Changing a Nanobody Residue by Residue Against a DUF5615 Domain Protein

The target is a DUF5615 domain-containing protein from Cyanophyceae, and the sequence shown may be one domain of it. The binder covers a mixed surface: charged and polar side chains on helices, a small nonpolar patch where strands meet those helices, and a loop running beside that patch. Such a surface asks for greasy side chains in one place and well-matched charges in another. The binder is a nanobody, a single antibody domain whose three variable loops (CDR1, CDR2 and CDR3) do most of the touching. The structures and the binding effects below are all computed, not measured, and may be mistaken.

Target sequence: MIRLYLDEDSQDRSLLRALRARNIDAIAVQEPQTEGLIDVEQLRLATKQRRVLYSHNIGDFYQLHTEFIASGEKHSRIALLAQNYSVGEQVRAILEFISNKTAEEMESQLEFLSKYLRS
Starting nanobody sequence: QVQLVESGGGLVQAGGTLKLSCAASGSIGSIALMAWYRQAPGKQRELVASILDDGGTTYADSVKGRFTISKDNAENTLYLRMNSLKPEDTAVYYCKAVRLRGGELLLYWGQGTQVTVSS

Backbone model:
């Protein structure tokens, strides 16, 4: 099963609780309002933990993905969703993503989860 | 809890070398990443280098080829060897550790050590 790393700037305690109630393994920074991790540290940590990084920060992580590809550095995957979705919508998109993908199929891939929210 | 104590800072002439140390103590068995950051007067704190628990490293472009991050796992000590120092390397250098416990990422900072590079 895909395991998640929630980007420090994108995590929400209600989202974390909802994911964990469905037995989805997700980690995040405990104190998100303190000075924390920069994006490259987060992606590398998520990759070492074999977790897909989930973020609302589309521009920054798209750029970082491009840099990893250009340098040949691998990552475990980036899943992006814009910030204007409810917790219920985020959970639904994440669940659909997990049911359609395996960790092995998507090494160093970037995916937009909004496609799982269309009727 | 993790405690981080930096040492090895000081005054050095341009072109010189320093080796910073950061001794980690407390609940250190679950540290996933350690890093050196620096902050010059009036500037934002910036990443200098980081090291994952498996030895994977990242360097800021401004220090590549001059600085080396390393970790002694037996002594739980993080090092930064700084060669070819320049006046723009003058800053307070901070040690950071990231611990993974119970699905939470916990961030710890040291007090900092001053490095001053004279021209």
């Amino acid at each position: 099963m895909i395991r998640l790393y929630l980007d420090e700037d994108s995590q929400d305690r209600s989202l974390l609780r909802a994911l964990r109630a469905r037995n989805i393994d997700a980690i995040a920074v405990q104190e998100p309002q303190t000075e924390g991790l920069i994006d490259v540290e987060q992606l590398r940590l998520a990759t070492k933990q074999r977790r897909v990084l989930y973020s609302h920060n589309i521009g920054d992580f798209y750029q970082l993905h491009t840099e990893f590809i250009a340098s040949g550095e691998k990552h475990s995957r980036i899943a992006l969703l814009a910030q204007n979705y409810s917790v219920g919508e985020q959970v639904r998109a994440i669940l659909e993503f997990i049911s359609n993908k395996t960790a092995e199929e998507m090494e160093s891939q970037l995916e937009f989860l909004s496609k799982y929210l269309r009727s | 809890q993790v405690q981080l104590v930096e040492s090895g800072g000081g005054l050095v002439q341009a072109g010189g070398t320093l080796k910073l140390s950061c001794a980690a103590s407390g609940s250190i068995g679950s540290i996933a990443l350690m890093a050196w950051y620096r902050q010059a007067p009036g500037k934002q704190r910036e990443l200098v280098a980081s090291i994952l628990d498996d030895g994977g490293t990242t360097y800021a472009d401004s220090v590549k080829g001059r600085f080396t991050i390393s970790k002694d796992n037996a002594e739980n000590t993080l090092y930064l060897r700084m060669n070819s120092l320049k006046p723009e390397d003058t800053a307070v250098y901070y040690c950071k550790a990231v611990r993974l416990r119970g699905g939470e990422l916990l961030l710890y900072w040291g007090q900092g050590t001053q490095v001053t590079v004279s021209s």

Residues are numbered sequentially along each chain, not by an antibody scheme. In the starting model, the binder's CDR3 supplied the core of the interface. Its Leu105 sat among the target's Tyr5, Ile27, Ala28, Val29 and Leu45, with Leu107 beside it against Val29, Gly36 and Leu37. Around this core lay charged pairs: the binder's Lys96 with the target's Glu41, and the binder's Glu104 with the target's Arg20. CDR2 lay over the target's helix at Arg44, Leu45 and Lys48. Each mutant below was made from the best design so far, which at first was the starting design.

1. The first mutant carried one change, Leu105Glu, in CDR3. Its predicted effect was strongly negative, so the starting design stayed the best so far. Leu105 had been buried against the target's Tyr5, Ile27, Ala28, Val29 and Leu45, while its backbone hydrogen-bonded to the backbones of Ala28 and Gln30. With glutamate there, the model gave no dependable placement for the residue. A likely reason is that a negative charge is poorly suited to a mostly nonpolar pocket.

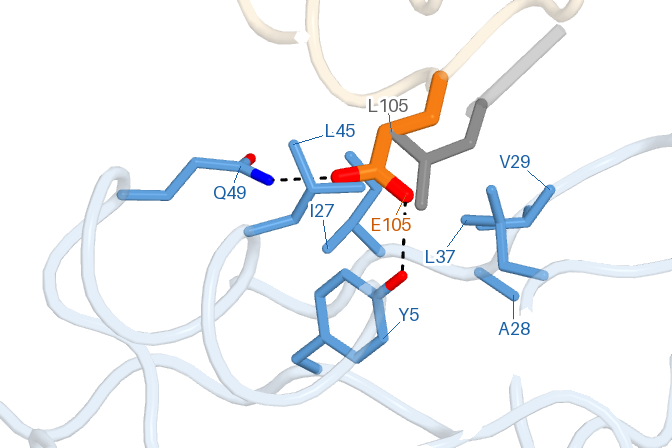
Close-up of Leu105Glu, with the old side chain in gray, the new one in orange and the target's residues, including Tyr5, Ile27, Val29 and Leu45, in blue. In every panel, a dashed line is a polar contact in that particular model; only those that persist from model to model count as bonds in the text.

2. The next mutant combined Ala35Asn in CDR1 with Asp54Trp in CDR2. The pair was strongly disfavored by the calculation, and the starting design was kept. Ala35 had come just within reach of the target's Glu41, and Asp54 had rested against the target's Lys48. Neither new residue could be placed reliably. Tryptophan lacks the negative charge that aspartate offers to a lysine, which may have contributed, but the pair does not show which change did the harm.

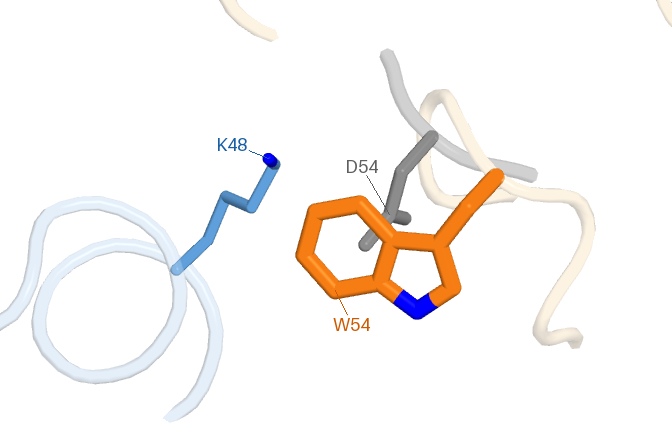
Close-up of Asp54Trp, laid onto the earlier design's pose, with the target's Lys48.

3. This mutant joined Asp53Ser in CDR2 to Leu100Phe in CDR3. It was predicted to bind worse, and the starting design remained the reference. Asp53 had lain at the edge of contact with the target's Lys48, and Leu100 had covered the target's Ile27. The model was unsure of both replacements. Phenylalanine is nonpolar like leucine but bulkier, so it may not have fitted the same space; the serine could equally have been at fault.

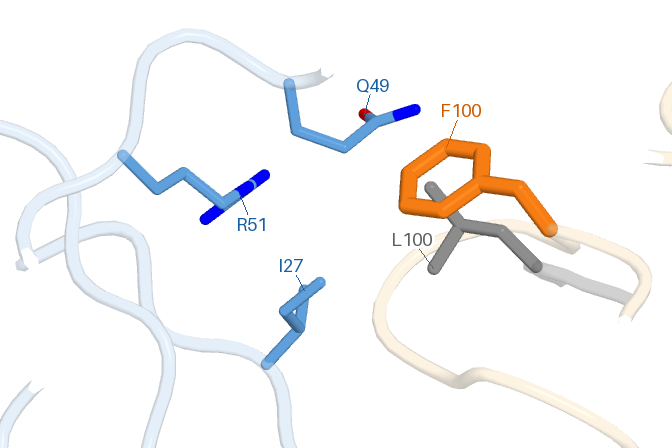
Close-up of Leu100Phe, with the target's Ile27, Gln49 and Arg51.

4. Here the one change was Leu107Ile, in CDR3. It was predicted to be advantageous, and the mutant became the best design so far. Leu107 had touched the target's Val29, Gly36 and Leu37, and Ile107 touched the same residues. Both side chains are nonpolar and similar in size, differing in where they branch. The listed contacts therefore show that isoleucine suits this spot, but not why it should do better.

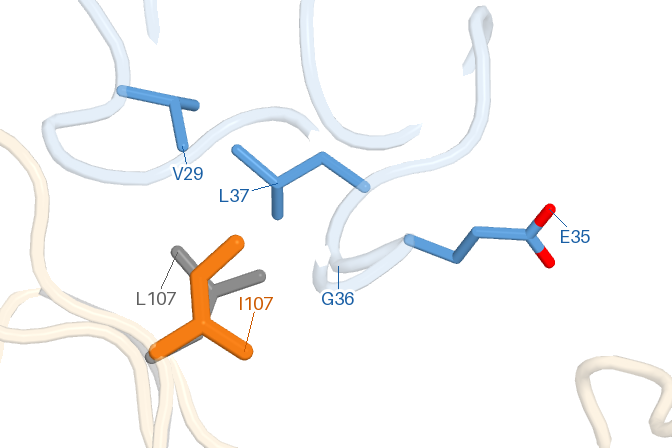
Close-up of Leu107Ile, with the target's Val29, Glu35, Gly36 and Leu37.

5. Two neighbors in CDR2 were replaced together, Thr57Ala and Thr58Phe. Predicted binding was stronger, and both changes were carried forward. Thr57 had only grazed the target's Arg44, and Ala57 made no lasting contact. Thr58 had hydrogen-bonded to Arg44 and leaned on it; Phe58 gave up that bond but lay against both Arg44 and Glu73. Elsewhere, the binder's Leu52 shifted from the target's Leu45 to Lys48, Leu33 let go of Glu41, and the side chain of Trp109 hydrogen-bonded to the backbone of Glu35. The broad aromatic surface of Phe58 probably helped, though the pair was never separated.

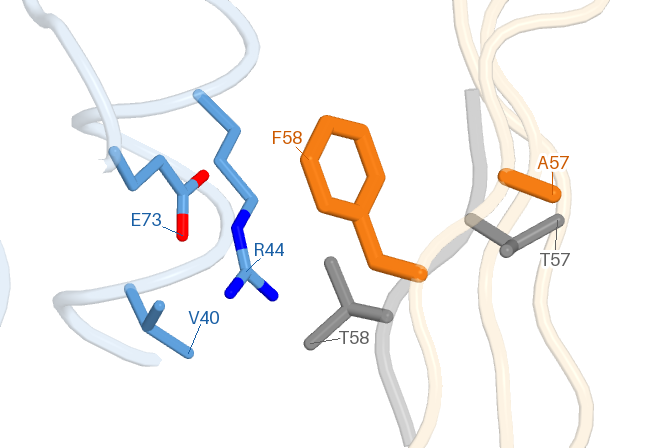
Close-up of Thr58Phe and Thr57Ala, with the target's Val40, Arg44 and Glu73.

6. The next mutant paired Phe58Leu in CDR2 with Leu106Lys in CDR3. The predicted effect was negative, and the design with Phe58 was retained. Phe58 had rested on the target's Arg44 and Glu73, whereas Leu58 touched Val40 and Arg44. Leu106 had covered the target's Gln30, which Lys106 hardly met. The binder's Leu33 regained Glu41, but the backbone bond from Gly103 to Ala28 and the bond from Trp109 to Glu35 were lost. Leucine offers less surface than phenylalanine, a plausible part of the loss, but the lysine may share the blame.

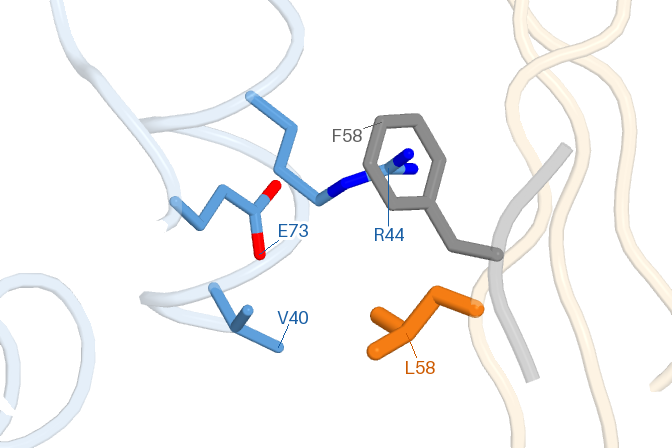
Close-up of Phe58Leu, with the target's Val40, Arg44 and Glu73.

7. Asp54Glu in CDR2 and Gly102Met in CDR3 were tried together. The mutant was predicted to bind worse, so neither change was kept. By this stage Asp54 formed a salt bridge with the target's Lys48, and Glu54 formed it too. Gly102 had brushed the target's Arg20, while Met102 had no stable contact. Phe58 traded Glu73 for Val40, and Trp109 lost its bond to the backbone of Glu35. Since the salt bridge survived, the contacts at these two positions do not account for the result.

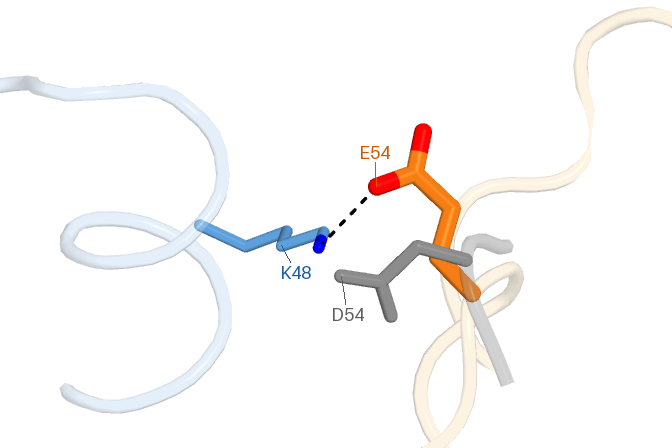
Close-up of Asp54Glu, with the target's Lys48.

8. This mutant changed two CDR2 residues, Leu52Asp and Phe58Asn. The calculation disfavored it, and the best design so far was unchanged. Leu52 had touched the target's Lys48, and Asp52 still did. Phe58 had lain on Arg44 and Glu73, but Asn58 kept only Arg44. In CDR3, the binder's Val98 also lost the target's Leu37. Both changes swapped a nonpolar side chain for a smaller polar one, which probably left less greasy surface over the helix; their separate effects are unknown.

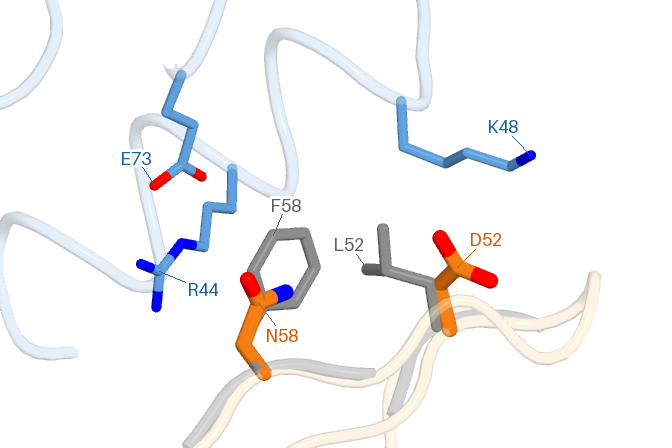
Close-up of Phe58Asn and Leu52Asp, with the target's Arg44, Lys48 and Glu73.

9. A single change, Leu105Arg, returned to the center of CDR3. It was predicted to be severely damaging, and Leu105 was kept. The leucine had filled the pocket formed by the target's Tyr5, Ile27, Ala28, Val29 and Leu45, and the model found no trustworthy position for the arginine. Arginine is long and positively charged, so the likely problem is again a charge offered to a mostly nonpolar site.

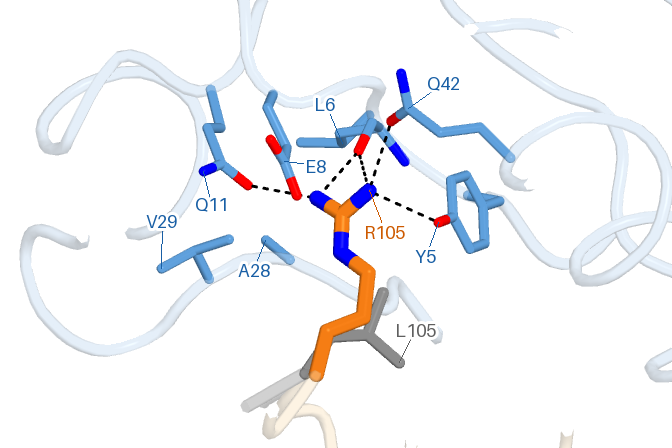
Close-up of Leu105Arg, with target residues including Tyr5, Glu8, Val29 and Gln42.

10. Ala32Val in CDR1 was combined with Gly56Ser in CDR2. The predicted effect was positive, and the mutant became the best design so far. Ala32 had scarcely met the target's Leu45 and Gln49, while Val32 sat firmly against Leu45. Gly56 had made no steady contact, and Ser56 hydrogen-bonded to Arg44. Nearby, the binder's Leu33 and Ser50 came to rest on Glu41 and Leu52 added Arg44, while Phe58 lost Glu73. Valine's larger nonpolar side chain is a sensible match for a leucine, but the gain belongs to the pair.

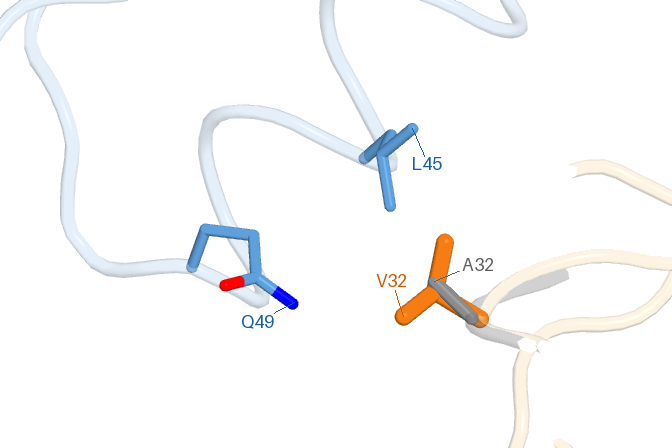
Close-up of Ala32Val, with the target's Leu45 and Gln49.

11. Two CDR3 changes came together, Leu105Arg and Ile107Asn. Predicted binding was far weaker, and the best design so far stood. This time the arginine was placed: it formed a salt bridge with the target's Glu8, hydrogen-bonded to Tyr5 and Gln42, and touched Val29, Leu37 and Leu45. It lost the leucine's contact with Ile27 and the backbone bond to Gln30. Asn107 only skimmed Glu35, Gly36 and Leu37, where Ile107 had been snug against Val29, Gly36 and Leu37. The binder's Glu104 also lost a salt bridge with Arg13. New polar bonds apparently did not repay the lost nonpolar fit.

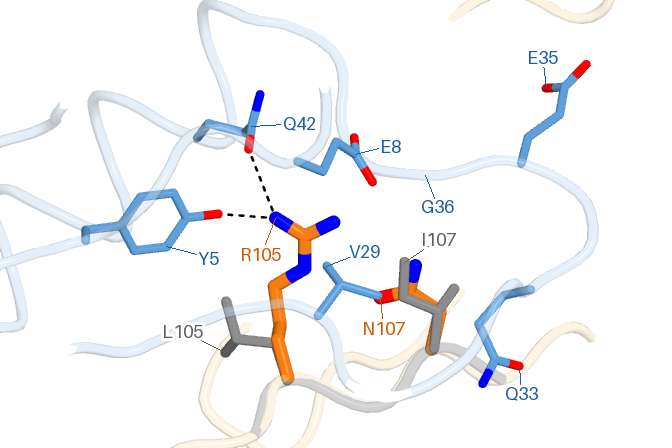
Close-up of Leu105Arg and Ile107Asn, with target residues including Tyr5, Glu8, Val29, Gly36 and Gln42.

12. This mutant carried Leu33Ser in CDR1 and Lys96Asp in CDR3. It was predicted to bind much worse, and both original residues were kept. Leu33 had covered the target's Glu41, but Ser33 held no contact. Lys96 had formed a salt bridge with Glu41, and its side chain had hydrogen-bonded to the backbone of Gly36; Asp96 merely neared Leu37. The binder's Tyr37 also let go of Glu41, and Arg45 lost its salt bridge with Glu35. New contacts from Ser50 to Glu41 and Asp53 to Lys48 did not rescue the prediction. Replacing a positive charge with a negative one near Glu41 is the likeliest cause.

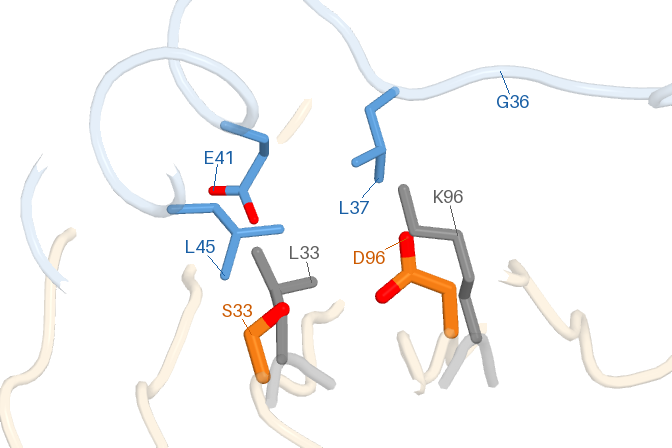
Close-up of Lys96Asp and Leu33Ser, with the target's Gly36, Leu37, Glu41 and Leu45.

13. Lys96Trp and Leu100Tyr, both in CDR3, were tested as a pair. The calculation strongly disfavored them, leaving the best design so far in place. Lys96 had bridged to the target's Glu41 and bonded to the backbone of Gly36, and Leu100 had covered Ile27. Neither aromatic replacement was placed with any certainty. Tryptophan has no positive charge to offer Glu41, which may explain much of the loss, though the tyrosine's share cannot be told apart.

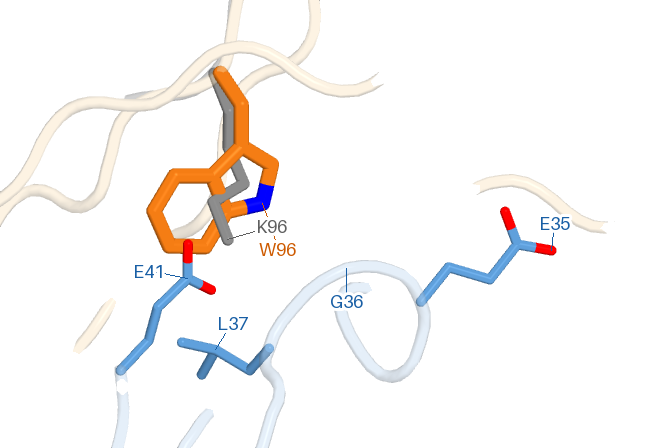
Close-up of Lys96Trp, with the target's Glu35, Gly36, Leu37 and Glu41.

14. The next mutant joined Leu33Phe in CDR1 to Leu105Ala in CDR3. Its predicted effect was strongly negative, and neither change was adopted. Leu33 had rested on the target's Glu41, and Leu105 had filled the pocket around Tyr5, Ile27, Ala28, Val29 and Leu45. Both new residues were left without a clear position. Alanine is nonpolar but small, so it probably could not fill that pocket; what the phenylalanine did remains open.

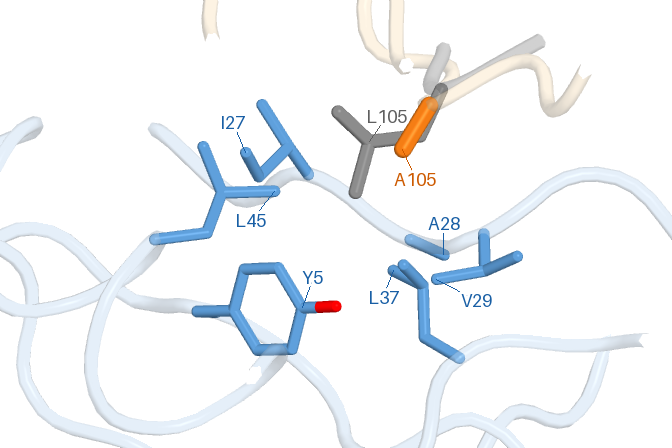
Close-up of Leu105Ala, with target residues including Tyr5, Ile27, Val29 and Leu45.

15. Lys96Asn and Leu106Val, again in CDR3, were made together. The mutant was predicted to bind worse, and the best design so far did not change. Asn96 lost both the salt bridge with the target's Glu41 and the bond to the backbone of Gly36, coming only near Leu37. Val106 still covered Gln30, as Leu106 had. The binder's Leu33 and Tyr37 lost Glu41, while Leu47 and Ser50 picked it up. Asparagine is polar but uncharged, so the missing charge is the likelier cause, although the valine was not tested alone.

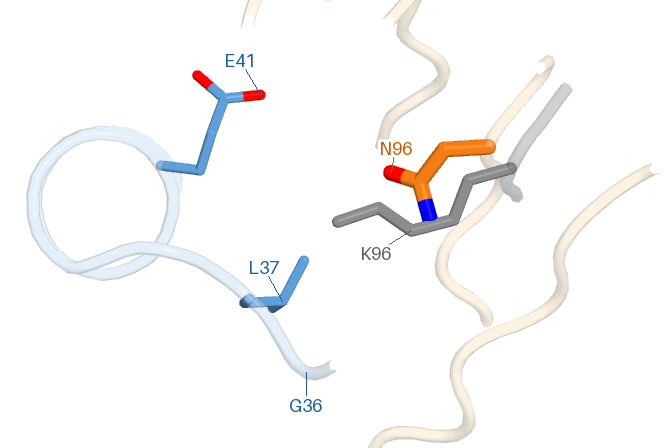
Close-up of Lys96Asn, with the target's Gly36, Leu37 and Glu41.

16. The last mutant held one CDR2 change, Leu52Tyr. It was predicted to be tolerated, with binding about the same, and the best design so far was left as it was. Tyr52 touched the target's Arg44, Leu45 and Lys48, just as Leu52 had. Around it, Ser56 bonded to Lys48 and Phe58 regained Glu73, while Arg45 lost its salt bridge with Glu35 and Ser50 lost Glu41. Both side chains can cover this stretch of helix, and the mixed gains and losses fit a neutral result.

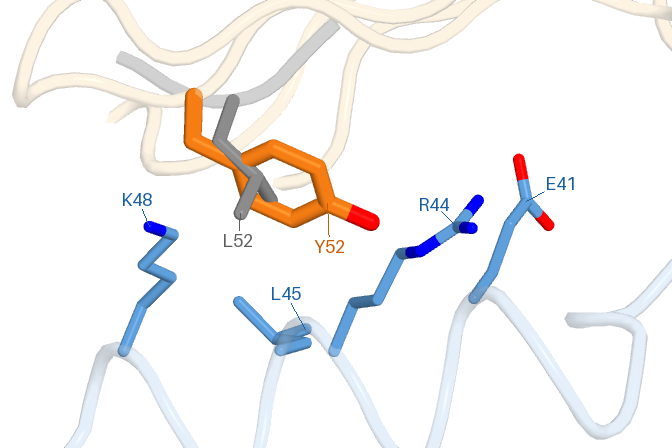
Close-up of Leu52Tyr, with the target's Glu41, Arg44, Leu45 and Lys48.

The overall best is the mutant from trial 10. It differs from the start by Ala32Val, Gly56Ser, Thr57Ala, Thr58Phe and Leu107Ile, and it is predicted to bind far better than the starting design.

Final nanobody sequence: QVQLVESGGGLVQAGGTLKLSCAASGSIGSIVLMAWYRQAPGKQRELVASILDDGSAFYADSVKGRFTISKDNAENTLYLRMNSLKPEDTAVYYCKAVRLRGGELLIYWGQGTQVTVSS

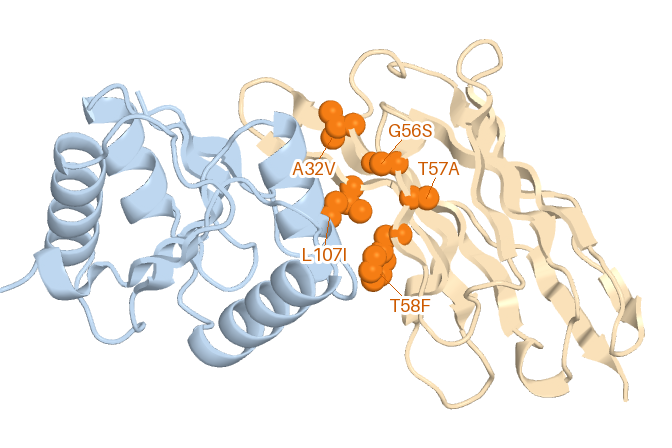
The whole final complex, with the target in pale blue, the binder in pale orange and the side chains that differ from the start as orange spheres.

What this target wants from a binder, as far as the predictions go, is first a large nonpolar side chain at the center of CDR3. Position 105 gives the clearest lesson: glutamate and arginine each failed badly alone, and alanine failed in a pair. The predictions favor keeping leucine there, in the pocket of Tyr5, Ile27, Ala28, Val29 and Leu45. Beside it, position 107 favors isoleucine over leucine against Val29, Gly36 and Leu37; asparagine fared badly, but only alongside Leu105Arg.

Next comes a positive charge at position 96, facing the target's Glu41. Aspartate, tryptophan and asparagine all lost ground there, always with a second change present, so the case for lysine is strong but not isolated. On the CDR2 side, the predictions favor phenylalanine at position 58 over Arg44, with threonine, leucine and asparagine all in weaker designs, though never tested alone. Position 52 accepts leucine or tyrosine, while aspartate appeared only in a weaker pair. Valine at 32, near Leu45, and serine at 56, near Arg44, are favored together.

Other positions call for more caution. Aspartate at 54 suits Lys48, yet glutamate kept the salt bridge in a weaker pair, so charge alone may not be enough. Leucines at 33, 100 and 106 are best left in place for now, since every replacement came in a losing pair. Above all, the predictions advise against putting charge into the nonpolar pocket, shrinking the side chain that fills it, or removing the positive charge opposite Glu41.